The target is a fimbrial biogenesis chaperone from Acinetobacter.

Target sequence: MAGTRVIFPAEVTDKTIQLTNKGLQPFFVQMWVSDQIENSSNSQKSDFVVNPQFFKMSGNSGQAVRLFYSSNKALPKDRESLYYLNFKQIPALEKDKSDQNKLVLVVTSKFKILYRPKTIVAKVEDLPKNLSYTISSDQVSSFITIDNPTGYYANLTQIFFDLSSKTMEVKDVDMVPPFSSKKFNLGKKINKNTLSNISVTYINDYGAYLKYQIKEKP

Starting binder: MKAKAYFNEDGDLVIKFEDTDKEITVPFDEDNYPGSAPVDNIKVEIEYLPDKGYIVYVHFLLY

Here is the predicted structure of the unmutated complex.
């Protein structure tokens, strides 16, 4: 599968995804869509289905799967809705080893599905221009709050700031949902006057990492 | 059993058990898996079967 996300236009009913196994190891593959990152959830149902859900992939092979929006639920037309495509790879053939330590690696990869209505007001290319920040503090720490006034998920991976002359990186950065703000702990109390050059790294529709200097909220 | 995972300098998957200071290094061939190794959000669960050994469940949240 190329890239790390699926952009699903709200105007279509399905989308074909091409999967490729570039390695030599064969797998049984299980796929499903979930509406949360979710751990030990009992239900893995969502408004999307993928077909086929279970198949074998040989080494150096490909498989086309179709992702369908199969619900009559009216999703918001002013914003993206987020789902996850799960891709579980179970080793299909393993050579029997002696009774020594056997180790089986079962990997599940979780891709974001962004259900995107064309009626979202701004263009997705303008997302980073609309982001802004504020600085706040309590008695223990300072915080950067990123404001996302757009109907798109702001897929942030890093936040940087200059403290006097040194560039610092914010810990535990996560995406900012549409029409929301998200607060990030700087780990210590910081004098606002020594902060400058707030920038973010985000992922665009094509999986590219881009950096953008954001402005303080007026 | 809970564990944390990261990729070392050689590109191998390192699994660190949260209950102990033990680590296991697992050779990892990225050609068998989609995309590049994630930078974060690696969740690991480990199951030990007395007659079969370890099953390591790895969850990659791709950006």
């Amino acid at each position: 599968m190329a890239g790390t996300r699926v952009i699903f236009p709200a105007e279509v009913t399905d989308k074909t995804i091409q999967l490729t196994n570039k390695g030599l190891q064969p797998f049984f593959v299980q796929m499903w869509v979930s509406d949360q990152i979710e751990n030990s959830s009992n239900s893995q149902k969502s408004d999307f289905v993928v077909n086929p859900q279970f198949f074998k992939m040989s080494g150096n092979s490909g498989q086309a799967v179709r992702l369908f929006y199969s619900s009559n639920k009216a999703l918001p037309k002013d914003r993206e809705s987020l789902y996850y495509l799960n891709f579980k790879q179970i080793p299909a053939l393993e050579k029997d080893k002696s009774d020594q330590n056997k180790l089986v690696l079962v990997v599940t990869s979780k891709f974001k599905i962004l259900y995107r209505p064309k009626t979202i007001v701004a263009k997705v290319e303008d997302l980073p221009k609309n982001l802004s920040y504020t600085i706040s503090s309590d008695q223990v720490s300072s915080f950067i709050t990123i404001d996302n006034p757009t109907g798109y998920y702001a897929n942030l991976t890093q936040i940087f700031f200059d403290l006097s002359s040194k560039t610092m990186e914010v810990k535990d950065v996560d995406m900012v949902p549409p029409f929301s703000s998200k607060k990030f702990n700087l780990g210590k109390k910081i004098n606002k006057n020594t902060l400058s050059n707030i920038s973010v790294t985000y992922i665009n529709d094509y999986g590219a990492y881009l950096k953008y200097q954001i402005k303080e909220k007026p | 059993m809970k564990a944390k995972a990261y990729f070392n300098e050689d590109g191998d998957l390192v699994i660190k058990f949260e209950d102990t200071d033990k680590e296991i290094t697992v050779p990892f061939d990225e050609d068998n898996y989609p995309g590049s190794a994630p930078v974060d959000n690696i969740k690991v669960e480990i199951e030990y079967l007395p007659d079969k050994g370890y099953i390591v469940y790895v969850h990659f949240l791709l950006y």

All structures and binding outcomes here are computer predictions, with nothing measured at the bench.

I55A+Y63Q in the binder is likely on par with the parent, meaning the best design so far, so the starting sequence stays. Binder position 55 only grazes the target either way. At the C-terminus, Y63 rests against target T157 and I203, while glutamine keeps T157, gives up I203 and hydrogen bonds to target Y209. A polar contact may be making up for a hydrophobic one.

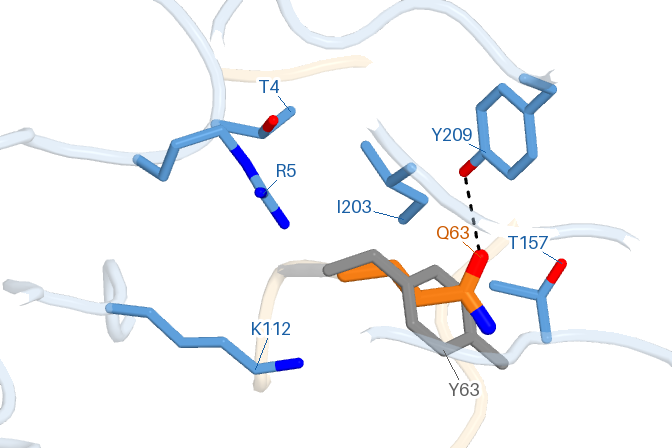
Y63Q near target T4, R5, K112, T157, I203 and Y209, with the old side chain in gray, the new one in orange and target residues in blue. In every panel, a dashed line is a polar contact in that particular model; the text follows the consensus of the predictions, so the two can differ.

D40A+F60L is predicted to tighten the binder's hold, and becomes the parent. Position 60 lies in the binder's fifth strand, which pairs with a target strand through backbone hydrogen bonds. Leucine keeps phenylalanine's bonds to target T108 and K110 and its packing against V107, while position 40 makes no lasting contact. Elsewhere, binder P34 and P38 reach target S109 and Y209, and binder K43 forms a salt bridge with target E38. The smaller leucine may seat better, but the two edits can't be separated.

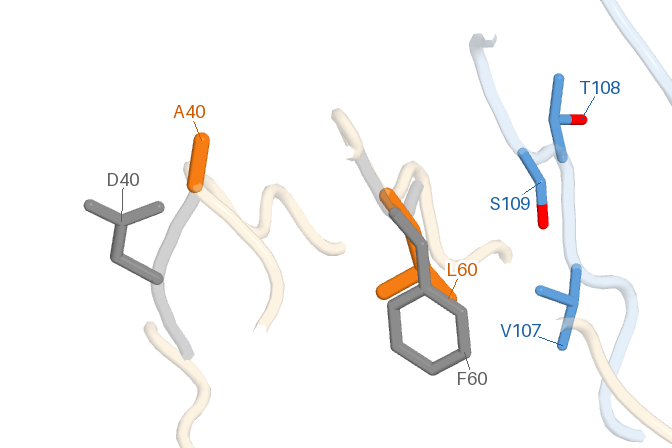
F60L and D40A, with target V107, T108 and S109.

Carrying V58S+H59N, the binder is expected to bind worse than the parent. Serine keeps the backbone bonds at 58 but loses valine's packing against target L105 and V107, and N59 is as marginal a contact as histidine. A small polar group is plausibly a poor partner for those greasy side chains, even with the strands still paired.

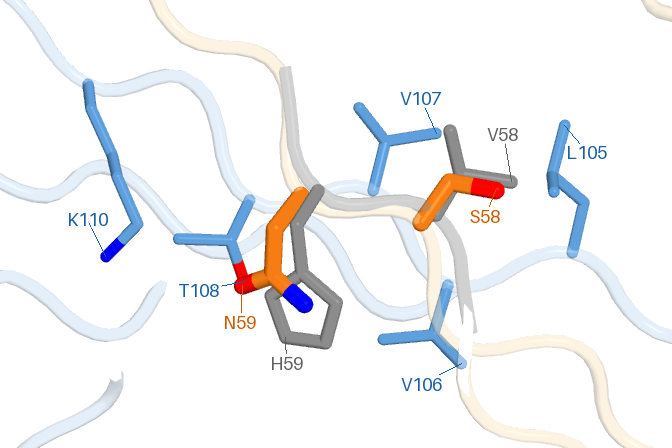
V58S and H59N, with target L105, V106, V107, T108 and K110.

The L13F+F28A+Y57I variant shows much poorer predicted binding. A28 loses the ring that lay against target L105, I57 only skims target V106 where tyrosine packed, and F13 makes no stable contact. The binder loop at D31 and N32 also loses hydrogen bonds to target K22, G23 and Q25. Removing two aromatic contacts probably hurts, though no single edit can be blamed.

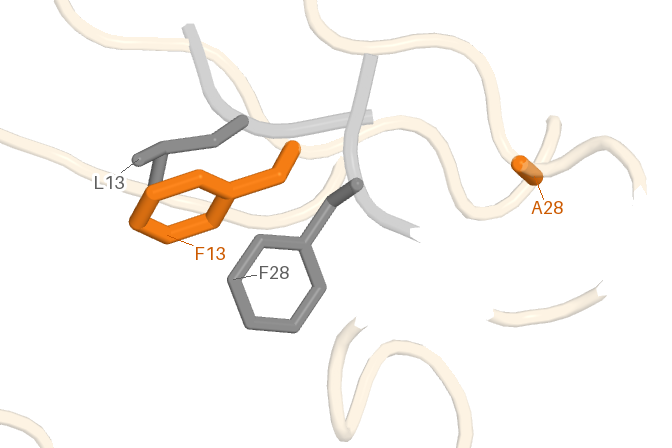
F28A and L13F, with the old binder laid onto the new pose.

Y57I+H59L likely makes a far poorer binder than the parent. No reliable bound arrangement emerges, so there are no new contacts to read. Both variants containing Y57I fare very badly, which hints that the tyrosine against target V106 matters.

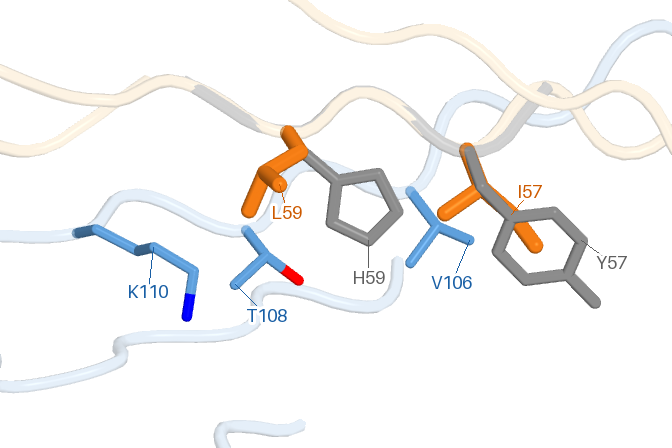
H59L and Y57I, with target V106, T108 and K110.

Y33I+I55F leaves the modelled hold looser. The binder's Y33 reaches from a loop across target F27, Q89, L105 and V107, whereas isoleucine merely brushes S109. The neighbouring loop residues also lose bonds to target G23 and Q25. F55 gains packing on target V104, but that apparently can't replace a broad ring that may also steady its own loop.

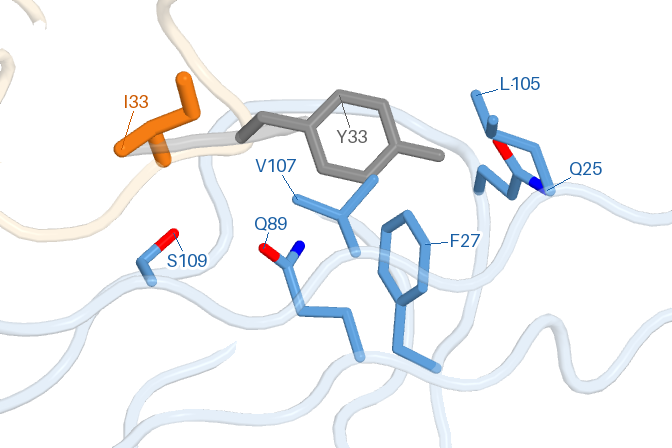
Y33I, with target Q25, F27, Q89, L105, V107 and S109.

With P34A+K52L, the binder is predicted to bind like the parent, which stays. Alanine gives up proline's packing on target S109 and F111, and position 52 remains peripheral. The salt bridge from binder K43 disappears too, so neither it nor the proline contacts look essential.

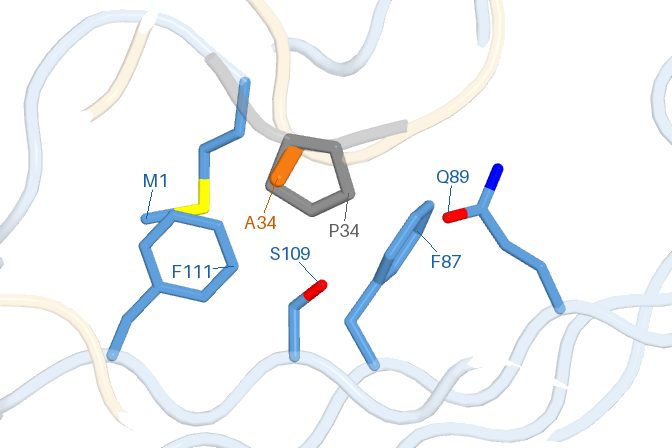
P34A, with target M1, F87, Q89, S109 and F111.

The D31N+P34K+Y54D variant shows far poorer computed binding, with no trustworthy pose. In the parent, D31 makes backbone bonds to target K22 and G23, and Y54 to target K102 and V104. Aspartate is a poor strand former and might fray the pairing at 54, while lysine at 34 would bring a charge near target F111. Both explanations are guesses.

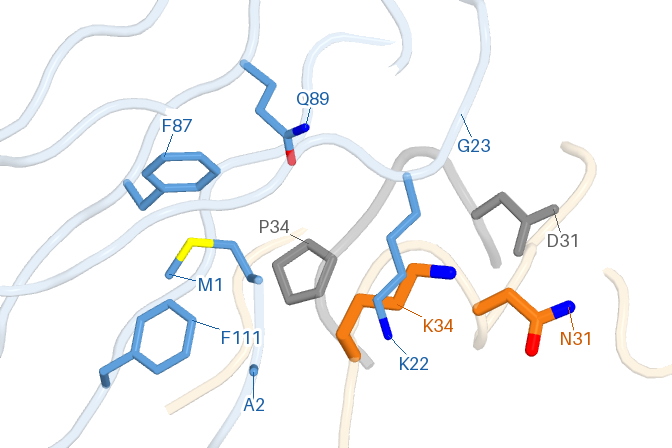
D31N and P34K laid onto the earlier design's pose, with target M1, A2, K22, G23, F87, Q89 and F111.

Y33N+H59L likely gives a poorer binder than the parent. Asparagine keeps none of Y33's contacts, and the loop loses its bonds to target K22, G23 and Q25, although L59 now packs against target T108 and K110. With both a hydrophobic and a polar replacement disturbing the loop, the ring at 33 looks important. H59L also allows a bound pose here, adding to the suspicion on Y57I.

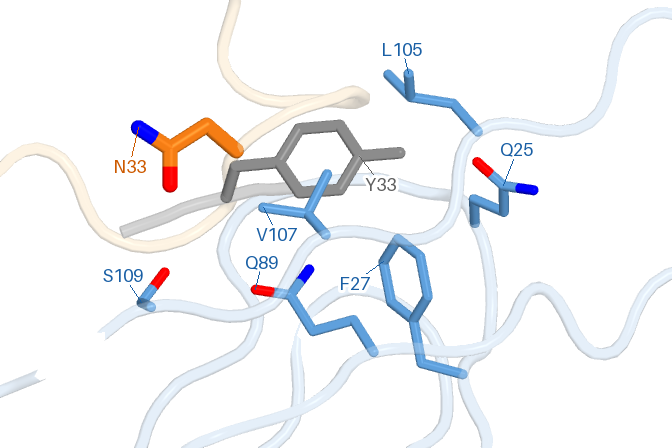
Y33N, with target Q25, F27, Q89, L105, V107 and S109.

P38N is expected to tighten the hold, and is carried forward. Proline in this binder loop simply leans on target Y209. Asparagine keeps that contact, adds a hydrogen bond to it and also packs against target T4. As this is a lone edit, the gain is its own, probably because an amide can engage a tyrosine in a way proline cannot.

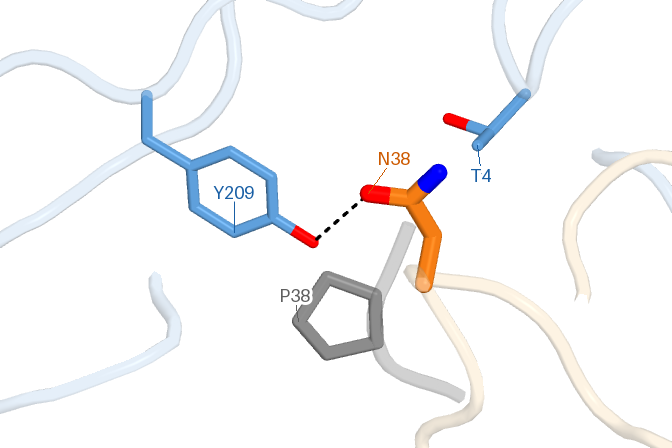
P38N, with target T4 and Y209.

Carrying I55V, the binder is modelled to bind like the parent, so the edit is not kept. Valine sits more snugly against target V104 than isoleucine does, but the extra contact brings no evident benefit.

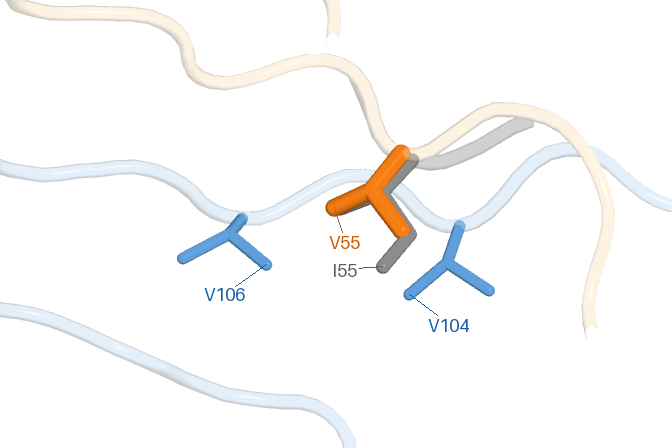
I55V, with target V104 and V106.

The G35L variant shows better predicted binding and becomes the parent. Neither residue at this loop position holds a contact with the target. Binder Y63 gains contacts with target N155 and Y209, while binder P34 and V58 lose target F87 and L105. Replacing a flexible glycine may reshape or stiffen the loop, but the contacts don't clearly explain the gain.

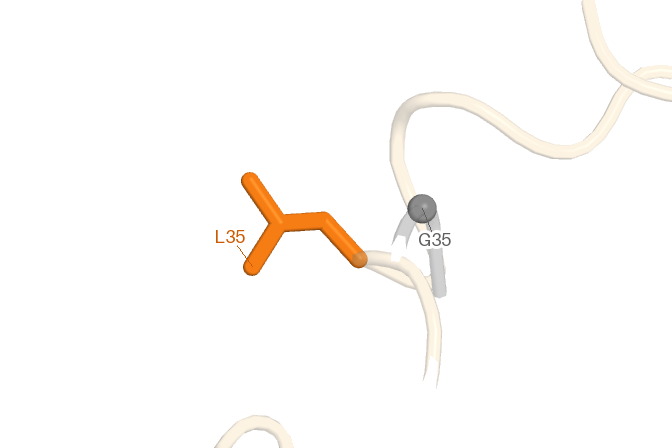
G35L, with the old binder laid onto the new pose.

N32Q+L62P likely yields a poorer binder than the parent. Q32 keeps asparagine's contacts with target F27 and Q89 and adds G23. P62 touches more target residues than leucine does, yet loses T4 and the backbone bond to K110. Proline has no backbone NH to donate, so broken strand pairing is the likelier culprit.

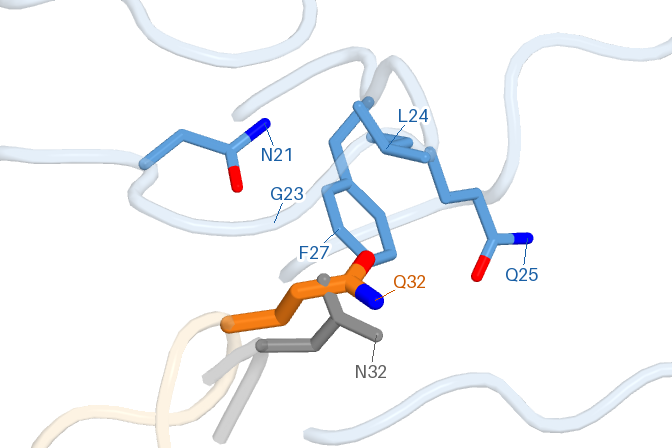
N32Q, with target N21, G23, L24, Q25 and F27.

H59Y+L60E+L62R leaves the predicted hold far looser, and no dependable pose is found. The parent's L60 and L62 lie against target V107 and F111, respectively. Putting charges at these hydrophobic spots would be costly, which may account for the result.

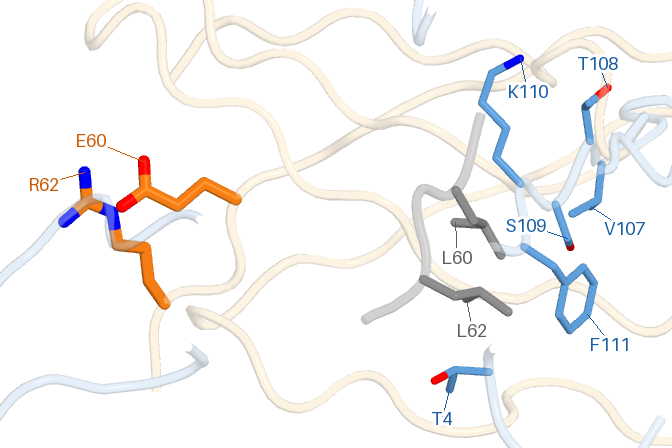
L62R and L60E laid onto the earlier design's pose, with target T4, V107, T108, S109, K110 and F111.

Carrying I24L+N32Q+H59F, the binder is expected to bind better, and this becomes the parent. Binder L24 and F59 pack against target L103 and T108, which their predecessors only grazed, and binder L61 gains target K110. Q32 makes the same contacts as asparagine. Fuller hydrophobic packing is a reasonable explanation, though the credit is shared. N32Q's presence here also points to L62P as the earlier problem.

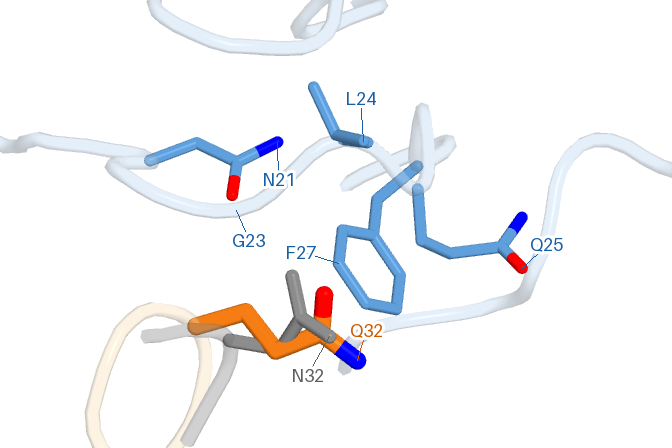
N32Q in this variant, with target N21, G23, L24, Q25 and F27.

The L60Y variant shows far poorer computed binding, so the parent stands. Tyrosine keeps the backbone bonds and target V107, and even adds S109. However, binder V26, D31 and L61 lose contacts with target L105, G23 and K110, while Q32 shifts to gain G23 and Q25. Since phenylalanine was workable here in the starting design, tyrosine's hydroxyl and extra length may be what unsettle the fit.

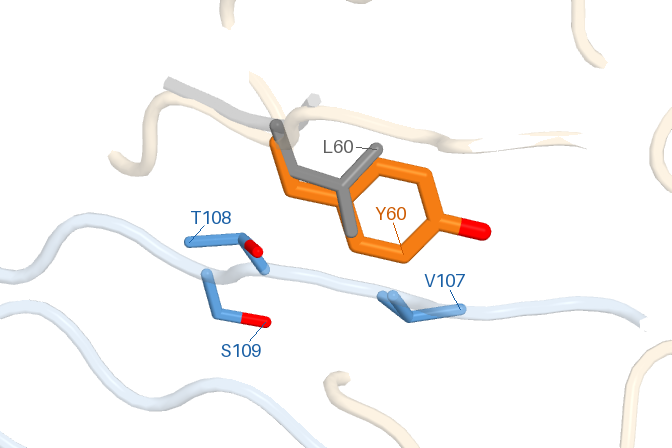
L60Y, with target V107, T108 and S109.

The best design overall carries I24L+N32Q+G35L+P38N+D40A+H59F+F60L. It has a confidently modelled interface and is predicted to bind far better than the start.

Final binder: MKAKAYFNEDGDLVIKFEDTDKELTVPFDEDQYPLSANVANIKVEIEYLPDKGYIVYVFLLLY

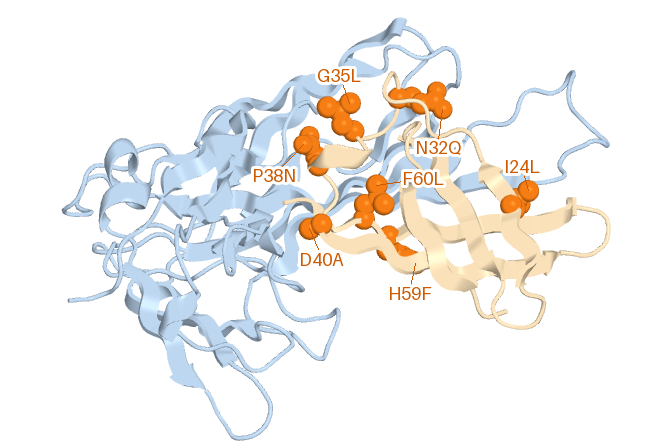
The final complex, with the target in pale blue, the binder in pale orange and the changed side chains as orange spheres.

The predictions favor a binder that pairs a strand with target K102 through K110, using backbone bonds from binder positions 54, 56, 58, 60 and 62. They favor covering target L103, L105, V107 and F111 with nonpolar side chains: valine at binder 56 and 58 and leucine at 60 and 62, backed by L24, V26 and F28. Aromatics appear to suit binder 57 and 59, against target V106 and T108, and especially 33, against target F27, Q89 and V107. In the binder's loops, the predictions favor keeping D31's backbone bonds to target K22 and G23, leucine over glycine at 35, and asparagine at 38 to hydrogen bond with target Y209. Binder positions 34, 52, 55 and 63 seem to allow some variation.

The clearest thing to avoid is tyrosine at binder 60. Edits tested only in combination also argue against proline or charges in the pairing strand's contact positions, serine at 58, and removing the rings at 28, 33 or 57.